# Antibody Fv designs against a DUF177 domain-containing protein

The target was a DUF177 domain-containing protein from Campylobacterota.

Target sequence, possibly a single domain of the protein: MKIVFDKIGSTAKPFELEVRGIQMAGILQKSGYHRVLLDANVYGQLELDCDRCGVTYTSPADYALKLTLSDMFSEDKDDLDIIEFLDGVIDLTYILESEINALKESYHYCSKCDDSDEDFEIEY

Starting Fv, with heavy (H:) and light (L:) chains each numbered sequentially: VH: EVTLKESGPALVKPTQTLTLTCTFSGFSLSAPGGAVGWIRQPPGKALEWLANIYSSDGKRYNPSLKNRLTISKDTSKNQVVLTMTNMDPVDTATYYCARIRFLAFAVWGQGTMVTVSS VL: DIQMTQSPSSLSASVGDRVTITCLASEDIRKMLAWYQQKPGKAPKLLIYAASTLQSGVPSRFSGSGSGTDYTLTISSLQPEDFATYYCQQGYSKSVTFGGGTKVEIK

The two are predicted to dock like this:
Amino acid sequence: MKIVFDKIGSTAKPFELEVRGIQMAGILQKSGYHRVLLDANVYGQLELDCDRCGVTYTSPADYALKLTLSDMFSEDKDDLDIIEFLDGVIDLTYILESEINALKESYHYCSKCDDSDEDFEIEY
Amino acid sequence: EVTLKESGPALVKPTQTLTLTCTFSGFSLSAPGGAVGWIRQPPGKALEWLANIYSSDGKRYNPSLKNRLTISKDTSKNQVVLTMTNMDPVDTATYYCARIRFLAFAVWGQGTMVTVSS
Amino acid sequence: DIQMTQSPSSLSASVGDRVTITCLASEDIRKMLAWYQQKPGKAPKLLIYAASTLQSGVPSRFSGSGSGTDYTLTISSLQPEDFATYYCQQGYSKSVTFGGGTKVEIK
Repeated sequence: MKIVFDKIGSTAKPFELEVRGIQMAGILQKSGYHRVLLDANVYGQLELDCDRCGVTYTSPADYALKLTLSDMFSEDKDDLDIIEFLDGVIDLTYILESEINALKESYHYCSKCDDSDEDFEIEY
Repeated sequence: EVTLKESGPALVKPTQTLTLTCTFSGFSLSAPGGAVGWIRQPPGKALEWLANIYSSDGKRYNPSLKNRLTISKDTSKNQVVLTMTNMDPVDTATYYCARIRFLAFAVWGQGTMVTVSS
Repeated sequence: DIQMTQSPSSLSASVGDRVTITCLASEDIRKMLAWYQQKPGKAPKLLIYAASTLQSGVPSRFSGSGSGTDYTLTISSLQPEDFATYYCQQGYSKSVTFGGGTKVEIK
């Protein structure tokens, strides 16, 4: 799902999409000079593979997402909180895929494999 | 055209479990962005949200009723089922199911009146 | 939970009047607000979502505005078919909440 940057005004523009069982729904609105604010909810069941046993399992995702988007290159290397779309086209699918990939990096083991690792204090 | 219809008992005794079925057409819960919610309205009173279910099988529940509610779906039948335990006369209401779009209830069923009485 | 305080709870108006209904959220809901119309014995009907976006098929005399915690539904020229109860709803939090409703009656 792609939206032309210049078509985003001060009036909230609603959007919704889904990628791999994760939904993102919310609004886009102009927030400043070459700035668009994305306010959304990200929710669904994140599909994961256990690093130990390889079983596919799910973990819920349900959080608020706030991003600043720009169609201009930022020369401020110390403040890189802005996602840039230099072709003037916001790619919401790319944003959601990036969120999914970042979430997956925080998960390593299914509940069974993670519980077995927590036996470090057991000497019975 | 999107349509939804609620079905279930019109009368339930106190302490019994209510099971309501929402049958819908014109969209799929297996398609991206599919979502259905349940809302109730006691006679002459305001709307009260109960639960949502999403195409991902994600679920949200009204926190004041969470221990009494279960929502599930059967995507092959285009159905969503709401179960509410330990019914009480204060739960007497019209129960609606609705399609969710853009964080709002875009299309509603006609509603089904459920009376909880001895 | 986000509390939605709707005012007034009822009003009387004449055909042609400009009607304004307000909805206050207990915290910032980021314009994730919807308005519904409900006639006696009928299901609610979505009028507006995302604070200001008109649902398809809804007359242009209906408009929504607001941001943060303060939101308004306006009917620019009340018609006979607009006598109903109106509800606001926030979709920002994990738990959906509605306002208490505003009954618009004929004067």

All structures and binding outcomes here were predicted from modeled complexes, and none was measured.

## CDR-L1 and the first two heavy-chain loops

The first design, L:Lys31→Leu, left predicted binding essentially unchanged. In CDR-L1, the lysine had formed hydrogen bonds with target Gln29 and the backbone of target Ser10, while lying against target Ala12, Ile27 and Gln29. Leucine, which has no side-chain donor, kept only the Ala12 contact. Because the loss cost so little, the lysine's polar contacts probably added little net benefit. The starting sequence remained the working design.

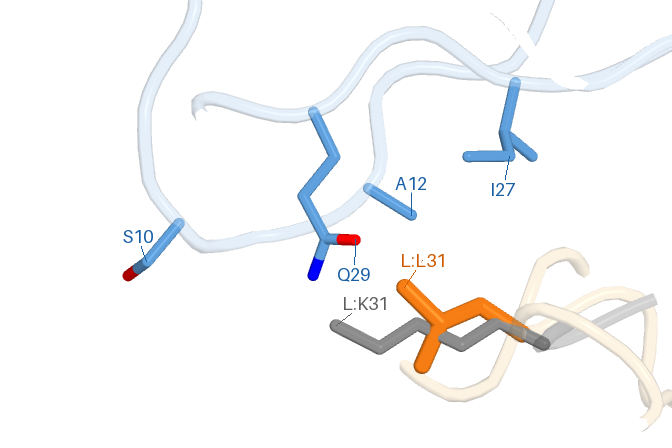
L:Lys31→Leu, with the old side chain in gray, the new one in orange, and target Ser10, Ala12, Ile27 and Gln29 in blue. Each close-up shows one of several predicted models, with close polar atoms joined by dashes; some don't hold up in repeat predictions, and the text doesn't count them.

H:Gly34→Ser, in CDR-H1, was predicted to diminish binding sharply. The glycine had only grazed target Gln23, and the serine variant could not be placed reliably on the target. So slight a contact did not explain the result. Glycine may have allowed a backbone shape or a tight fit within the antibody that serine could not match.

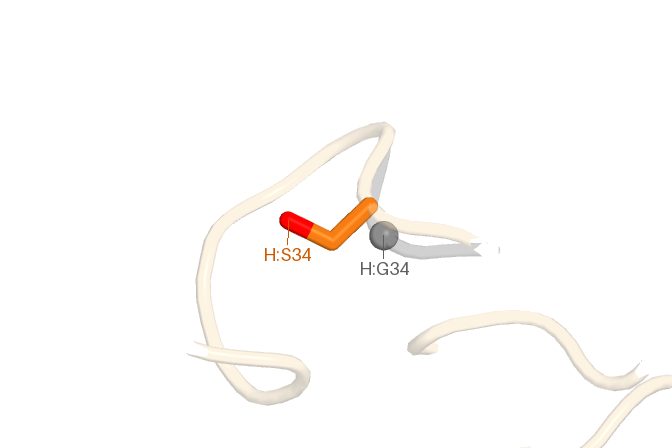
H:Gly34→Ser, with no target residue near enough to be drawn.

The CDR-L1 mutation L:Arg30→Lys gave a far poorer predicted binder. Arginine had rested against target Asp39 and formed a salt bridge with it, close to the like charge of target Lys66. No dependable complex emerged with lysine. Positive charge alone was apparently insufficient: arginine's flat guanidinium group can donate several hydrogen bonds, and its more diffuse charge may have been easier to accommodate beside Lys66.

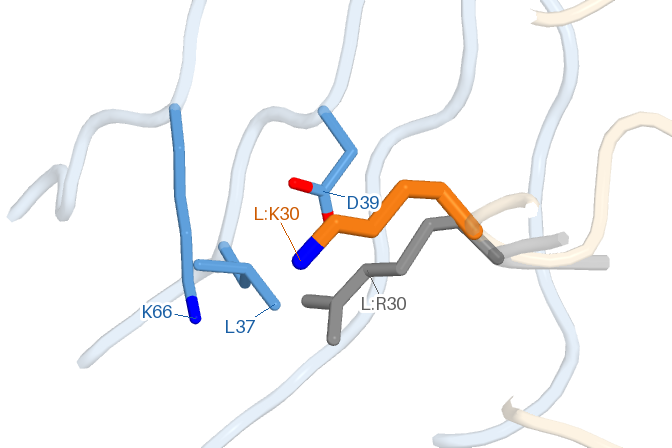
L:Arg30→Lys beside target Leu37, Asp39 and Lys66.

For H:Ser56→Asn, in CDR-H2, the predicted effect was strongly negative. Serine had sat against Gly21 in a target loop, whereas the asparagine design had no well-defined binding mode. A glycine lets a partner come very near the backbone, so the longer amide side chain may have lacked room.

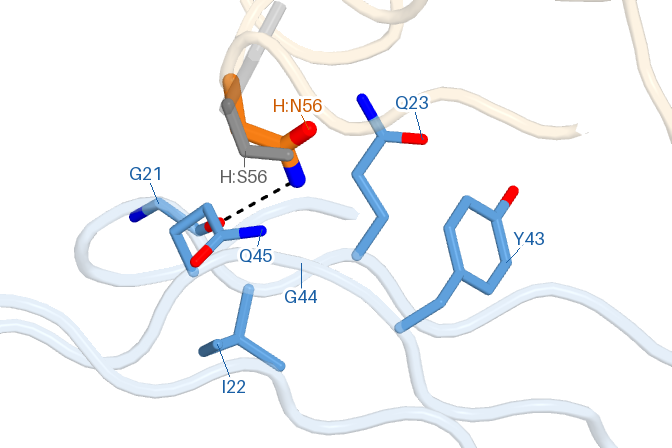
H:Ser56→Asn with target Gly21, Ile22, Gln23, Tyr43, Gly44 and Gln45.

H:Gly33→His was computed to be highly unfavorable. The backbone of this CDR-H1 glycine had made a hydrogen bond to target Glu18, and with histidine the antibody's placement became uncertain. The bulky, polar ring may have fitted poorly against the target strand and disturbed that bond.

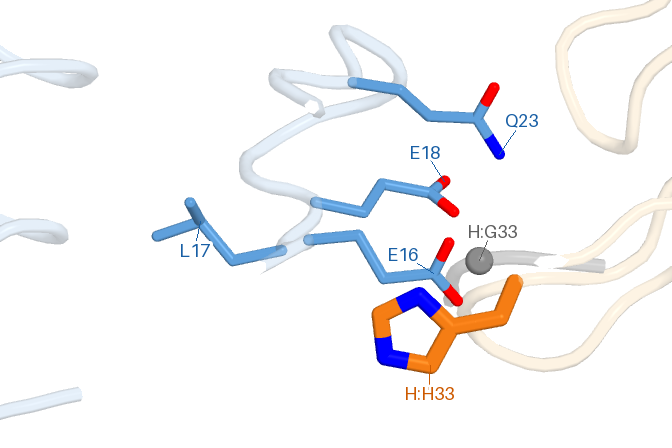
H:Gly33→His near target Glu16, Leu17, Glu18 and Gln23.

One position earlier, H:Pro32→Asn produced a poorer predicted binder. Proline had leaned on target Glu18, and the variant gave no trustworthy arrangement from which to read new contacts. Proline restricts the backbone, so replacing it may have loosened CDR-H1 as well as removing a small nonpolar surface.

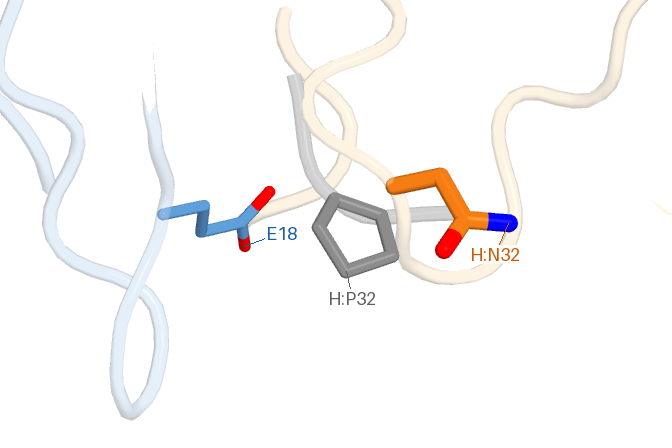
H:Pro32→Asn next to target Glu18.

## The CDR3 loops

H:Arg101→His, in CDR-H3, was predicted to diminish binding greatly. Arginine had lain along target Glu16 and paired with its charge, but the histidine design did not settle into a reliable complex. Histidine is shorter and mostly uncharged at neutral pH, which made loss of the salt bridge a likely cause. None of the mutations so far was carried forward.

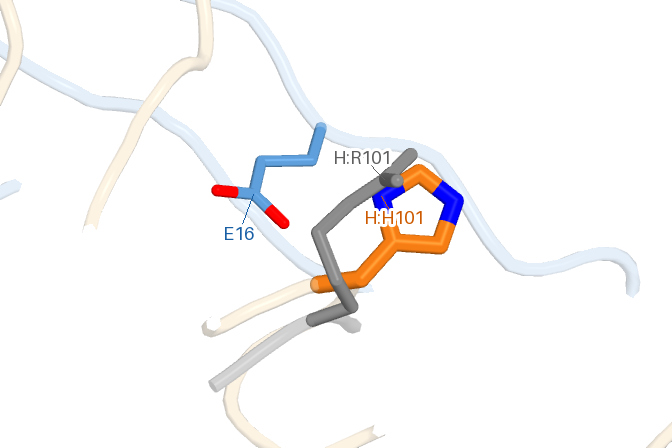
H:Arg101→His opposite target Glu16.

L:Ser93→Ile, in CDR-L3, was predicted to boost binding greatly. Serine had made no consistent contact, while isoleucine reached target Asn41 and Ala64. Its neighbors also gained: L:Tyr92 met target Ala64, and L:Lys94 formed a backbone hydrogen bond with target Asp62. Elsewhere, H:Pro32 lost its contact with target Glu18, and L:Lys31 let go of target Ser10 and Ala12. The branched hydrocarbon probably covered strand surface that serine had left open, outweighing those losses. This became the working design.

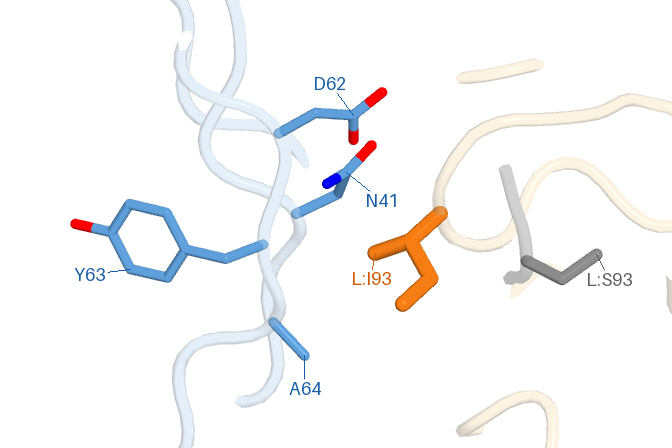
L:Ser93→Ile among target Asn41, Asp62, Tyr63 and Ala64.

## CDR-H1 and CDR-H2 along the target's strands

Added to that design, H:Gly33→Val was computed to be favorable. The glycine by then only brushed target Glu18. Valine lay across target Glu16, Leu17 and Glu18 and made a backbone hydrogen bond to Glu18. The position therefore did not require glycine, and a compact, β-branched side chain may have fitted where histidine's ring had not. Histidine had been tried without L:Ile93, however, so the background could also have mattered. The valine was kept in the working design.

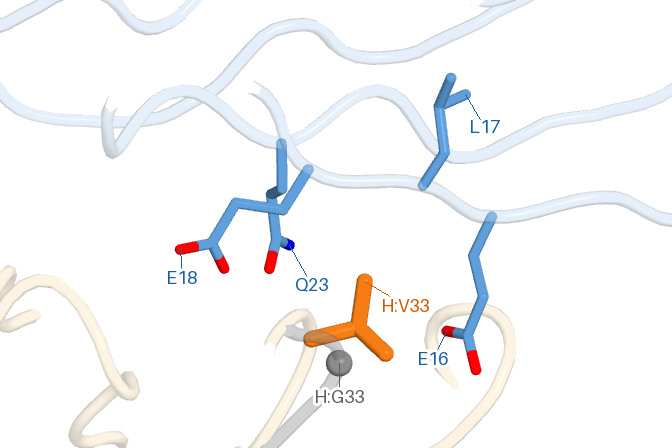
H:Gly33→Val alongside target Glu16, Leu17, Glu18 and Gln23.

The predicted effect of H:Gly58→Phe, in CDR-H2, was positive. Glycine had scarcely reached target Tyr43 and Gln45, whereas the phenyl ring spread over target Tyr43, Gly44, Gln45, Pro60 and Asp62. H:Leu103 also came against Tyr43. In exchange, H:Lys59 lost a backbone hydrogen bond to that tyrosine, H:Tyr54 parted from target Gln23, and L:Lys94 no longer rested on target Asp62. Having no side chain, target Gly44 plausibly left a shallow hollow that suited a flat ring. The mutation joined L:Ile93 and H:Val33 in the working design.

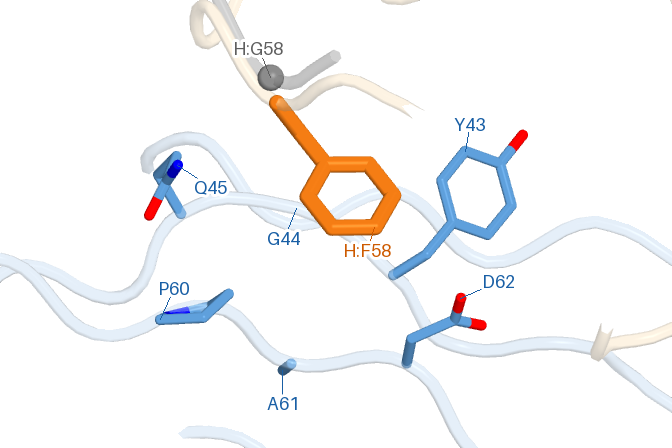
H:Gly58→Phe with target Tyr43, Gly44, Gln45, Pro60, Ala61 and Asp62.

## Around target Pro14 and Asp62

The framework mutation L:Tyr49→Thr was computed to be about neutral and was not retained. Tyrosine had pressed against target Pro14, which the shorter threonine hardly touched. H:Phe102 and L:Ala50 also contacted that proline in the working design, perhaps making the tyrosine ring dispensable.

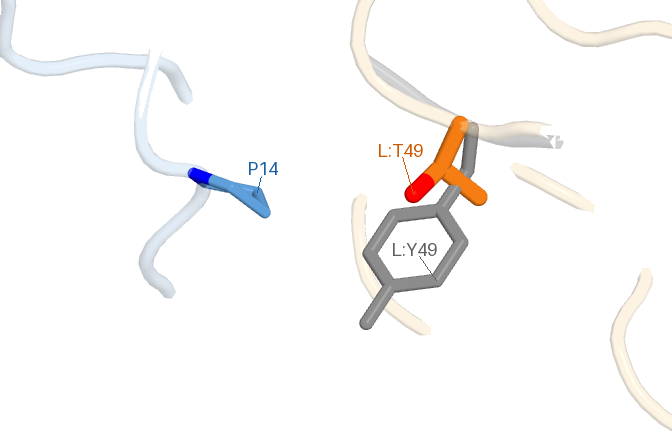
L:Tyr49→Thr beside target Pro14.

With H:Arg60→Lys, in CDR-H2, the design was neither a better nor a poorer predicted binder. Arginine had combined a salt bridge to target Asp62 with a hydrogen bond to target Asn41 and contact with target Tyr43. Lysine preserved only the salt bridge. Meanwhile, L:Met32 traded target Asp39 for Asn41, and L:Arg30 was no longer close to target Lys66. Charge seemed to suffice here, unlike at L:Arg30, although those other shifts may have compensated. The working design kept arginine.

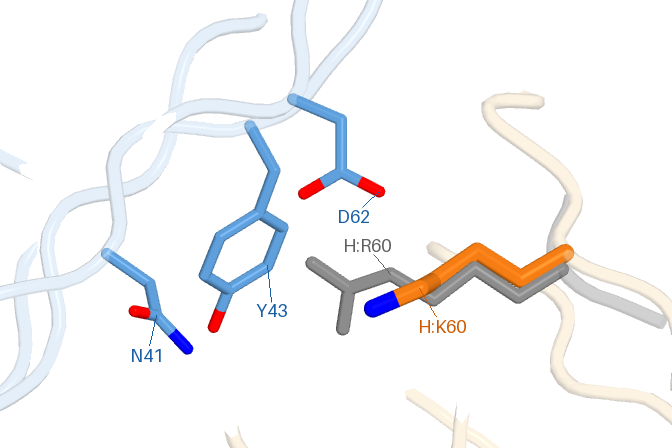
H:Arg60→Lys near target Asn41, Tyr43 and Asp62.

L:Ile93→Tyr had no appreciable predicted effect. Isoleucine had covered target Asn41 and Ala64. Tyrosine covered target Tyr63 and Ala64 instead, and L:Lys94 again lay against target Asp62. Taken with the serine result, this suggested that the site rewarded a side chain large enough to reach Ala64 without demanding one shape. Isoleucine stayed.

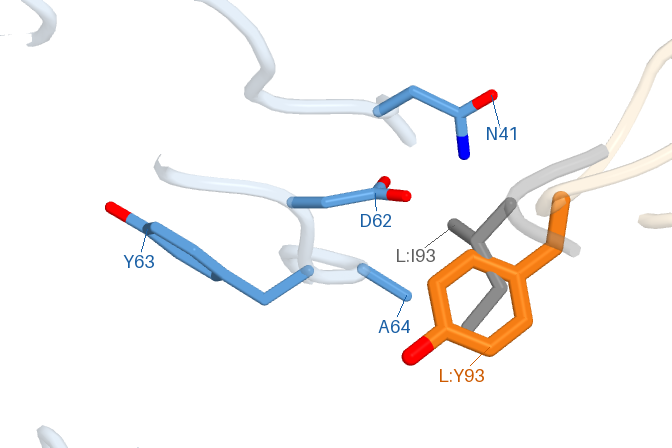
L:Ile93→Tyr among target Asn41, Asp62, Tyr63 and Ala64.

H:Phe102→Lys, in CDR-H3, made a much poorer predicted binder and was dropped. Phenylalanine had stretched over target Pro14, Phe15 and Glu16, with a backbone hydrogen bond to Glu16. The lysine variant could not be positioned with confidence. Although its charge complemented Glu16, a flexible chain probably could not replace the ring's broad nonpolar surface.

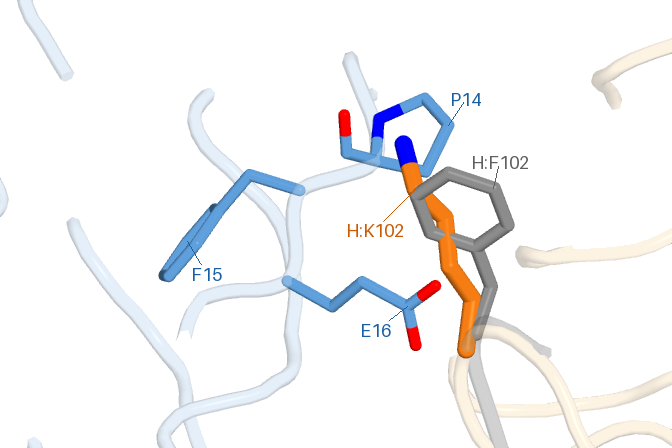
H:Phe102→Lys laid onto the earlier design's pose, with target Pro14, Phe15 and Glu16.

## The interface as a whole

The best design combined L:Ser93→Ile, H:Gly33→Val and H:Gly58→Phe. It was a far better predicted binder than the starting Fv, and its interface was modeled with confidence.

Its sequence: VH: EVTLKESGPALVKPTQTLTLTCTFSGFSLSAPVGAVGWIRQPPGKALEWLANIYSSDFKRYNPSLKNRLTISKDTSKNQVVLTMTNMDPVDTATYYCARIRFLAFAVWGQGTMVTVSS VL: DIQMTQSPSSLSASVGDRVTITCLASEDIRKMLAWYQQKPGKAPKLLIYAASTLQSGVPSRFSGSGSGTDYTLTISSLQPEDFATYYCQQGYIKSVTFGGGTKVEIK

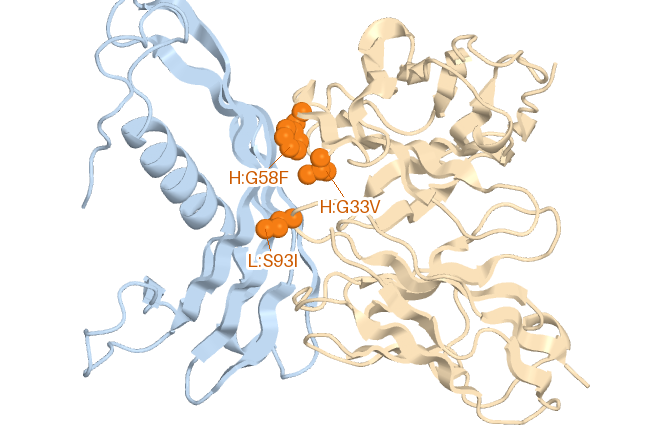
The whole final complex, with the target in pale blue, the binder in pale orange, and side chains that differ from the start as orange spheres.

The predictions favored hydrophobic side chains where small residues had left the target's strands uncovered. These were compact valine at H:33 against target Glu16 to Glu18, an aromatic ring at H:58 over target Tyr43 to Gln45 and Pro60, and isoleucine or tyrosine at L:93 against target Ala64. They also favored keeping the ring of H:Phe102 on target Pro14 to Glu16.

The target's acidic residues were best served in the models by arginine at H:101 for Glu16, arginine at L:30 for Asp39, and either arginine or lysine at H:60 for Asp62. L:Lys31 and L:Tyr49 each tolerated the one replacement tried.

The predictions argued against enlarging H:Gly34 or H:Ser56 and against replacing H:Pro32, though each warning rested on a single mutation of the starting Fv. They also disfavored histidine at H:33 or H:101, and lysine at L:30 or H:102.